The target is a bacterial lipoate--protein ligase: MHGEYKVPGGKLVVVDLEVKDGLLADVRLSGDFFLEPPEALDDINASLCGLPAESDETSIAAAVARALPSGAELFGFSPEAVAVTVRRALA

The starting antibody Fv, with its heavy and light chains each numbered sequentially: VH: EVQLQQSGPELEKPGASVKISCMASGYTFTDYAINWVKQSNGKSLEWIGNIYPRLGQIRYNQKFKDKATLTVDKSSSTAYMQLKSLTSEDSAVYYCARQDVRRPNEDAFDYWGQGTSVTVSS VL: DIVMTQSPATLSVTPGDRVSLSCRASQSIDTDLHWYQQKSHESPRLLIKYNSPTGIPSRFSGSGSGSDFTLSINSVEPEDVGVYYCQNDYTVVKTFGSGTKLEIK

Predicted starting complex, target first:
Amino acid sequence: MHGEYKVPGGKLVVVDLEVKDGLLADVRLSGDFFLEPPEALDDINASLCGLPAESDETSIAAAVARALPSGAELFGFSPEAVAVTVRRALA
Amino acid sequence: EVQLQQSGPELEKPGASVKISCMASGYTFTDYAINWVKQSNGKSLEWIGNIYPRLGQIRYNQKFKDKATLTVDKSSSTAYMQLKSLTSEDSAVYYCARQDVRRPNEDAFDYWGQGTSVTVSS
Amino acid sequence: DIVMTQSPATLSVTPGDRVSLSCRASQSIDTDLHWYQQKSHESPRLLIKYNSPTGIPSRFSGSGSGSDFTLSINSVEPEDVGVYYCQNDYTVVKTFGSGTKLEIK
């Protein structure tokens, strides 16, 4: 499943994922954004795996935000942008 | 003054490799990505990829993924692009260009190197 | 990849003319488009980013959104001779138009 979101004033966010037993699986976030540290991308992908496929944007964004290491910087996107992108992949 | 100084022209045989340098000055090298662009026949522009020196993050245009390798040396503020297995189709002018990846609404390629001509003989 | 189509390929003008250069994207790219000028024997130079000028002469302006974009020069000067490229910045893969050559009659 595939979703894309061009953040207003930001960058393109892309997600590829599957749904297994009603849960998000095999999540791969990509796009034209940058982040520091780069390992935070793995943290975001891990936070999305295992979420219910019916999760709303607010709960997805909160899960992403909680998974980010302290002091992480996101350039061109946000936890909210990831949530929009995931919902678009599931639509 | 921001400057990107590229290495000189290259004349190579088919099957060889070449490594082009792009030395940055006048700014904090690790704060900006370096993009590489191929110009064929003095007109066609193609994006090869970029590298963000702070963390070594690299993105390639899939067309060039098996042709080009991007690296940096932070201590000399220099970006490199290696082209391998050269053919006549690799004959072009290659540019490095700076991008402010921390400012996503202002991140066009604002400064360009002077270009490096690569000629692959038959 | 997003295909960027520029027209015309060559534009021959007289100094003082008002001209428009067209750039069309194969899909909507919002306003994520840049314009570069390349003079003979030089590297490209950034003119316009996100429809905003970059400290260039005020006679240059960029406009458009979605898939249709225009670079305007309200009074061409002889120094404006060169090739003008548009660039998509909406996707990870950056793509350029084939260029419009501006020349003096």

Every structure and binding outcome here comes from prediction, and nothing has been measured.

The first mutant is heavy Y52F + light T91H. Heavy Y52 rests against target F34 and hydrogen bonds to target E36, while light T91 touches target L12. The pair is predicted to impair binding. The phenylalanine gives up the hydrogen bond but reaches target F75, and the histidine still meets target L12. These trades don't clearly explain the decline, and the starting design remains the current lead.

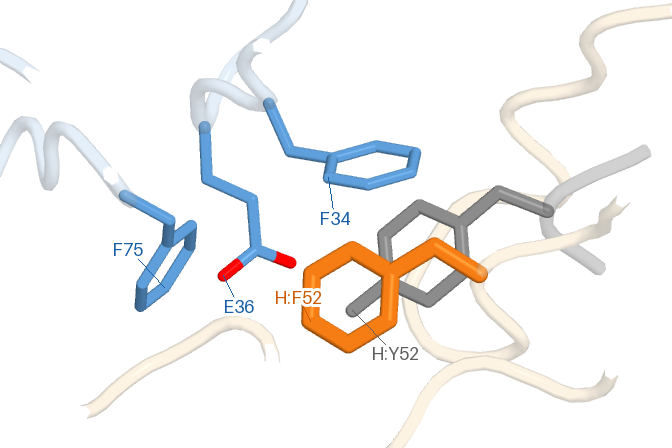
Heavy Y52F, with the old side chain in gray, the new one in orange, and target F34, E36 and F75 in blue. In every panel, a dashed line is a polar contact in that particular model; the discussion ignores those that don't recur across predictions.

Next comes heavy Q57I + light D89W + light Y90D + light K94S. Heavy Q57 only grazes the target, light Y90 leans on target K6, and light D89 and K94 form salt bridges with target K11 and D32, respectively. By the model, this mutant is far less likely to bind. No reliable pose emerges, perhaps because both charge pairs disappear.

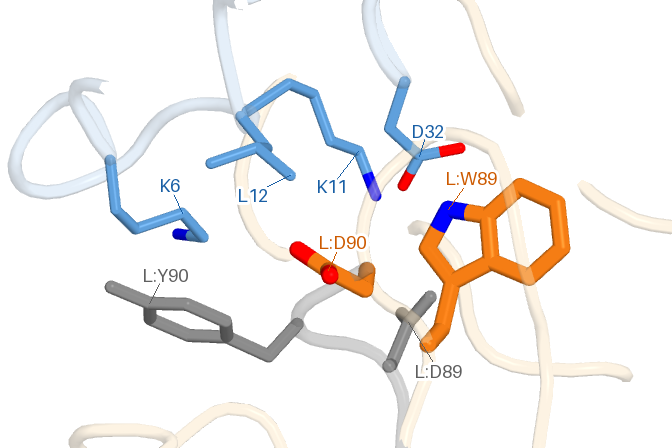
Light Y90D + D89W, overlaid on the earlier pose near target K6, K11, L12 and D32.

Heavy Y52D + heavy R102H + light D89S + light K94E changes those same bridges, the ring on target F34, and an arginine that contacts target E36, E73 and F75. Predicted binding falls sharply. The model cannot place the antibody, plausibly because the new acids would face target E36 and D32.

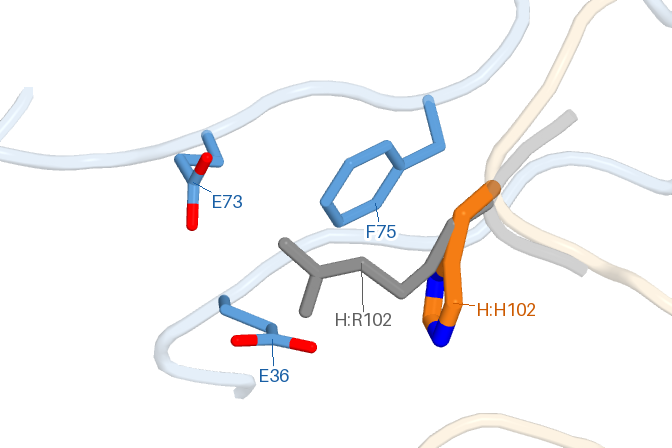
Heavy R102H, overlaid on the earlier pose near target E36, E73 and F75.

Heavy R102N + D107N replaces that arginine and an aspartate paired with target K11. It is predicted to impair binding severely, leaving no dependable pose. Asparagine may lack the arginine's reach toward target F75, though the two effects cannot be separated.

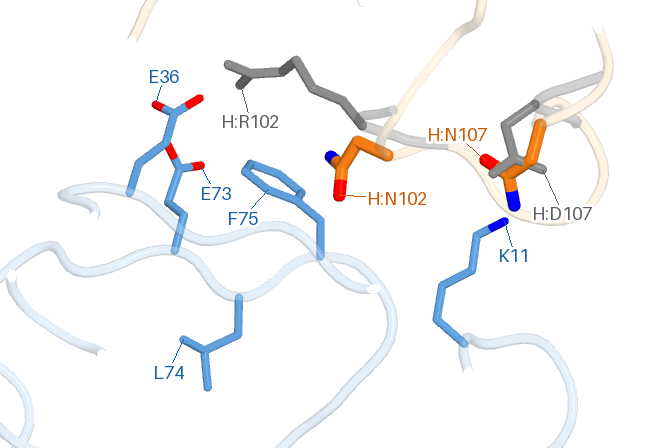
Heavy R102N + D107N, overlaid on the earlier pose near target K11, E36, E73 and F75.

In heavy P104I + light Y50F, the original proline sits against target K11 and G76, and the tyrosine skims that lysine. Binding becomes much less likely in the model. With no trustworthy pose, one guess is that branched isoleucine fits poorly in the heavy CDR3 loop.

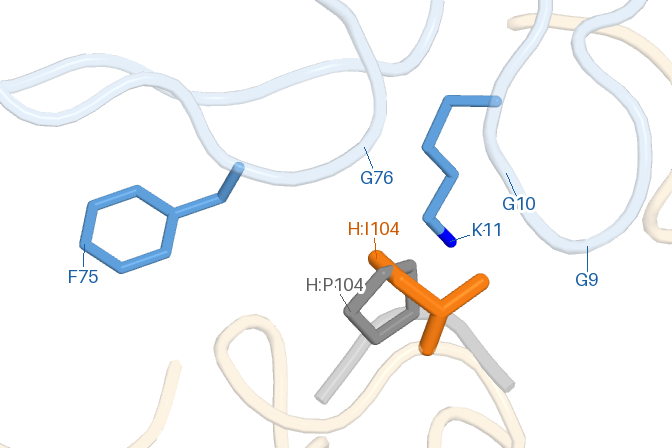
Heavy P104I beside target G9, G10, K11 and G76.

Heavy Y52W + R59E alters two neighbors of target F34, with the arginine also hydrogen bonding to the backbone of target G31 and F33. The predicted impairment is large, and no convincing complex forms. A likely factor is that glutamate cannot donate hydrogen bonds to backbone carbonyls.

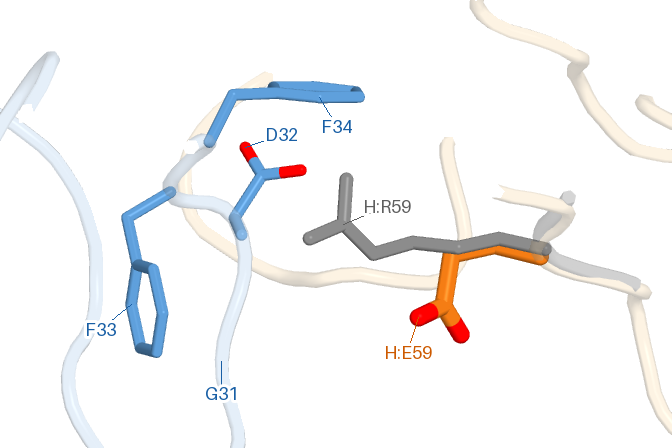
Heavy R59E, overlaid on the earlier pose near target G31, D32, F33 and F34.

Heavy Y52F + heavy R102L + heavy P104K + light Y90L swaps residues touching target F34, F75, K11 and K6, respectively. The model finds binding far less likely and settles on no pose. The new lysine may repel target K11, compounding the loss of the arginine.

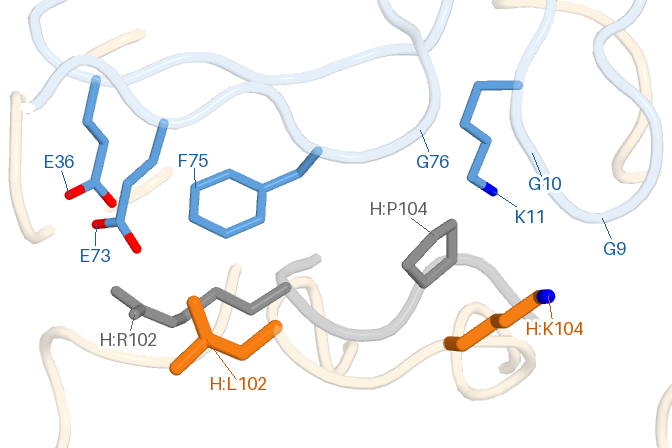
Heavy P104K + R102L, overlaid on the earlier pose near target K11, E36, E73 and F75.

Heavy Q57E + P104Y replaces a glutamine that brushes target F34, L35 and P38, along with the proline on target K11 and G76. This is predicted to improve binding, and it becomes the current lead. The glutamate settles against target F34, while the tyrosine covers target G9, G10 and G76 and hydrogen bonds to the backbone of target F77. Glycines leave the backbone exposed, which probably suits a flat ring with a polar tip, although either mutation could contribute.

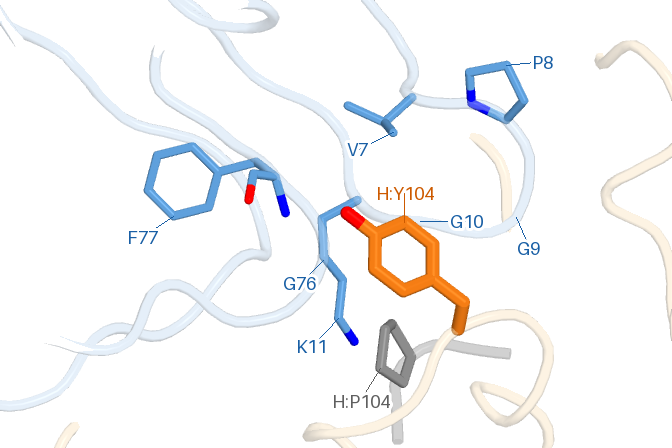
Heavy P104Y beside target G9, G10, G76 and F77.

Heavy R59L + D107S changes the arginine holding the backbone of target G31 and F33 and the aspartate bridging to target K11. Modelled binding is far poorer than the current lead's. No pose is reliable, and leucine's inability to make the arginine's hydrogen bonds is a plausible cause.

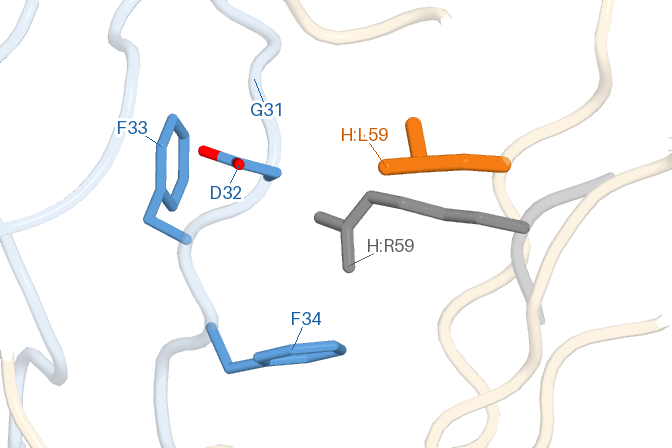
Heavy R59L beside target G31, D32, F33 and F34.

The next mutant is heavy Y52F + heavy L55N + heavy N105G + light V92I. On the target, the tyrosine touches F34, the leucine E36 and P38, the asparagine G9, and the valine G31 and D32. The set is predicted to improve binding greatly, and all four mutations carry forward.

Heavy N55 now hydrogen bonds to target E36 and the backbone of target L35, and heavy F52 contacts both target F34 and F75. Heavy G105 and light I92 keep their predecessors' contacts. A small amide probably suits this polar spot better than leucine, but no mutation is tested alone.

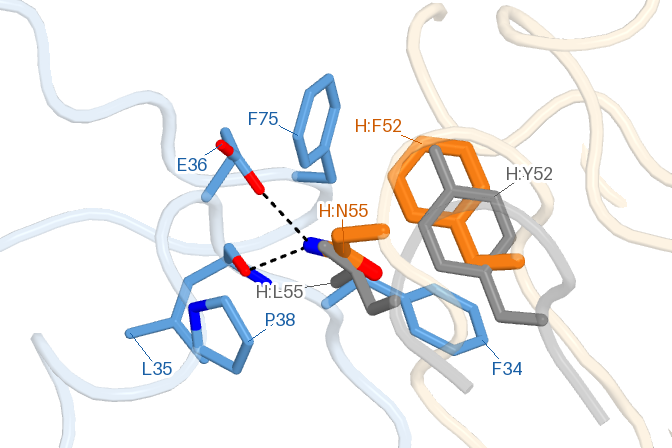
Heavy L55N + Y52F beside target F34, L35, E36, P38 and F75.

Heavy Y104L + light I92E replaces the ring spanning target V7, G9 and G76 and the isoleucine against target G31 and D32. By the model, it is less likely to bind. The leucine reaches only target G9, losing the bond to target F77, and the glutamate sits against acidic target D32. Both reduced coverage and repulsion could matter.

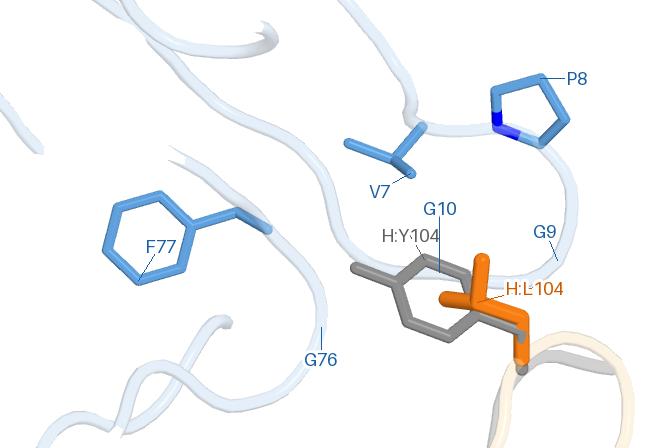
Heavy Y104L beside target V7, G9, G76 and F77.

In heavy V101I + D107N, the valine starts on target F34 and F75, and the aspartate pairs with target K11. Predicted binding improves, making this the current lead. The longer isoleucine adds contact with target K11, and the asparagine exchanges the salt bridge for hydrogen bonds to the backbone of target G9 and G10. That bridge appears dispensable here, which hints that heavy R102N was the greater problem in the earlier pairing.

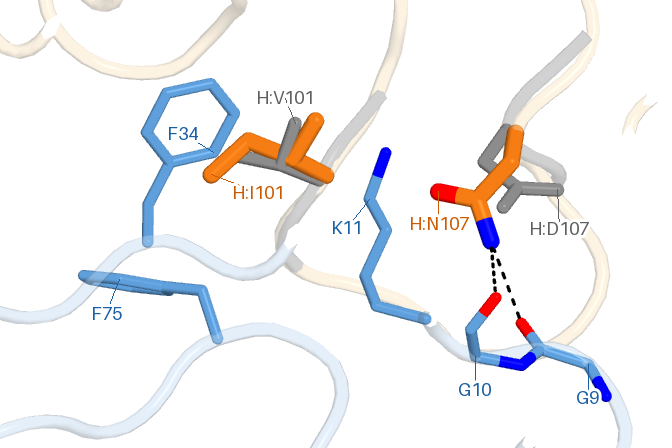
Heavy V101I + D107N beside target G9, G10, K11, F34 and F75.

Heavy E57Y + Q99Y + I101V + Y104L changes the glutamate along target F34, L35 and P38, a glutamine just reaching target K11, the new isoleucine, and the ring over the target's glycines. It is predicted to impair binding strongly. Heavy Y99 gains a hydrogen bond to target K11, but the other three positions shed contacts and heavy N107 loses its backbone bonds, which likely outweighs the gain.

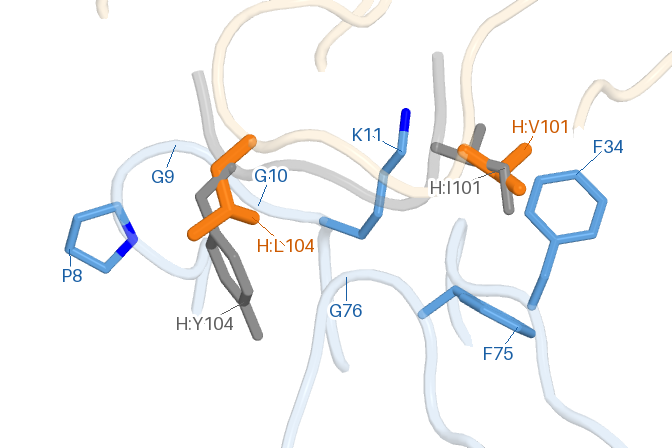
Heavy Y104L + I101V beside target G9, K11, F34, F75 and G76.

Heavy N55F + light Y50I swaps the amide bonded to target L35 and E36 and a tyrosine now resting on target G9. The model rates binding far less likely and offers no firm pose. Phenylalanine cannot supply the amide's hydrogen bonds and may be too bulky, though the light mutation could also hurt.

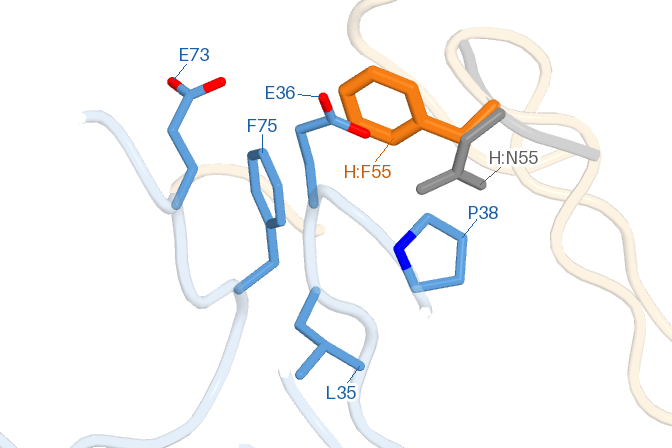
Heavy N55F beside target L35, E36 and P38.

Heavy Y104I + light K94A changes the ring over the target's glycines and the lysine paired with target D32. Predicted binding drops steeply. The isoleucine touches only target G9, and the alanine makes no lasting contact, so two separate anchors seem to weaken together.

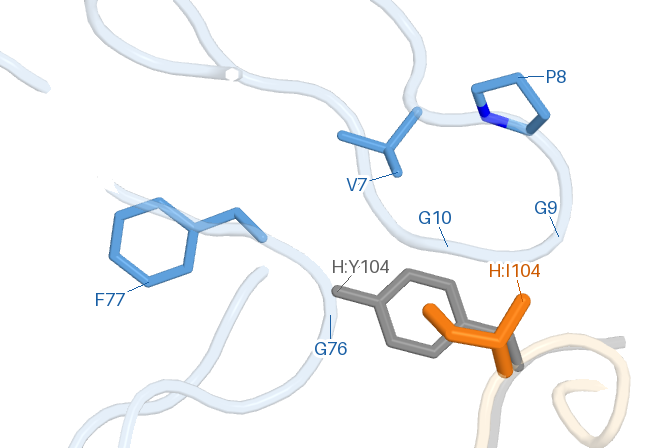
Heavy Y104I beside target V7, G9, G10, G76 and F77.

Heavy F52W + R59L + Q99L + E106D replaces the ring on target F34 and F75, the arginine on target G31 through F33, and two residues that skim target K11 and G9. This mutant is much less likely to bind, by the model. The tryptophan keeps its aromatic partners, but heavy L59 makes no backbone bonds and heavy Y104 loses its bond to target F77. New contacts from heavy L99 and D106 apparently cannot compensate.

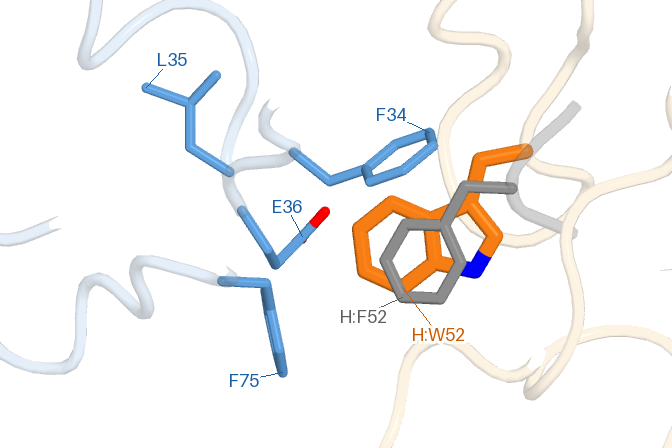
Heavy F52W beside target F34, E36 and F75.

Light D32R + Y50N changes residues lying against target K6 and G9, respectively. It is predicted to impair binding badly. The antibody adopts a different pose, with light R32 at target F33 and F34 and light N50 lacking a stable partner. Repulsion between the arginine and target K6 may disfavor the previous arrangement.

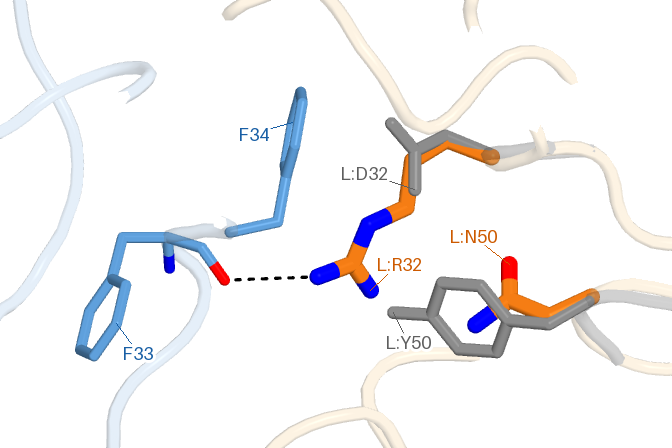
Light D32R + Y50N near target F33 and F34, with the earlier binder overlaid on the new pose.

The best design overall is the lead established by heavy V101I + D107N, and the model finds it far more likely to bind than the start. It carries heavy Y52F + L55N + Q57E + V101I + P104Y + N105G + D107N, together with light V92I.

Its sequence: VH: EVQLQQSGPELEKPGASVKISCMASGYTFTDYAINWVKQSNGKSLEWIGNIFPRNGEIRYNQKFKDKATLTVDKSSSTAYMQLKSLTSEDSAVYYCARQDIRRYGENAFDYWGQGTSVTVSS VL: DIVMTQSPATLSVTPGDRVSLSCRASQSIDTDLHWYQQKSHESPRLLIKYNSPTGIPSRFSGSGSGSDFTLSINSVEPEDVGVYYCQNDYTIVKTFGSGTKLEIK

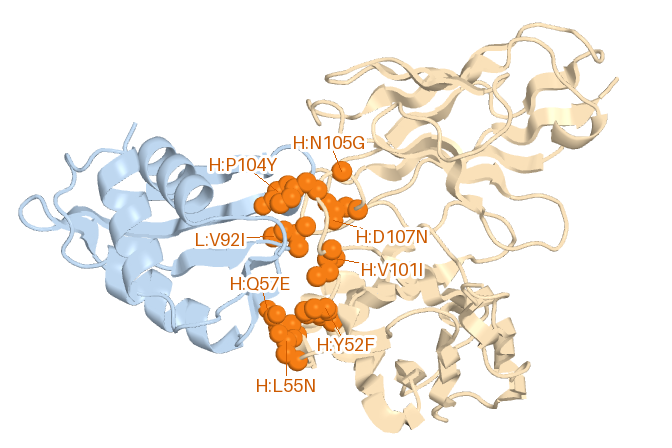
The final complex, with the target in pale blue, the binder in pale orange and the mutated side chains as orange spheres.

For this target, the predictions favor hydrophobic contact surrounded by hydrogen bonds to exposed backbone, with the caveat that every mutation was tried alongside others. Target F34 and F75 take a phenylalanine at heavy 52 and an isoleucine at heavy 101, with the long arginine at heavy 102 next to them. The patch around target G9, G10 and G76 favors a tyrosine at heavy 104, which offers both a broad face and a bond to target F77.

Around that core, the model prefers small amides at heavy 55 and 107, glutamate at heavy 57 and arginine at heavy 59, all bonding to the target's backbone. On the light chain, it favors isoleucine at 92 and lysine at 94 against target D32, and keeps tyrosine at 90 against target K6.

The predictions argue against aliphatic side chains at heavy 104, a bulky hydrophobe at heavy 55, and giving up the arginine at heavy 59 or 102. They also disfavor adding like charges beside target K6, K11, D32 or E36.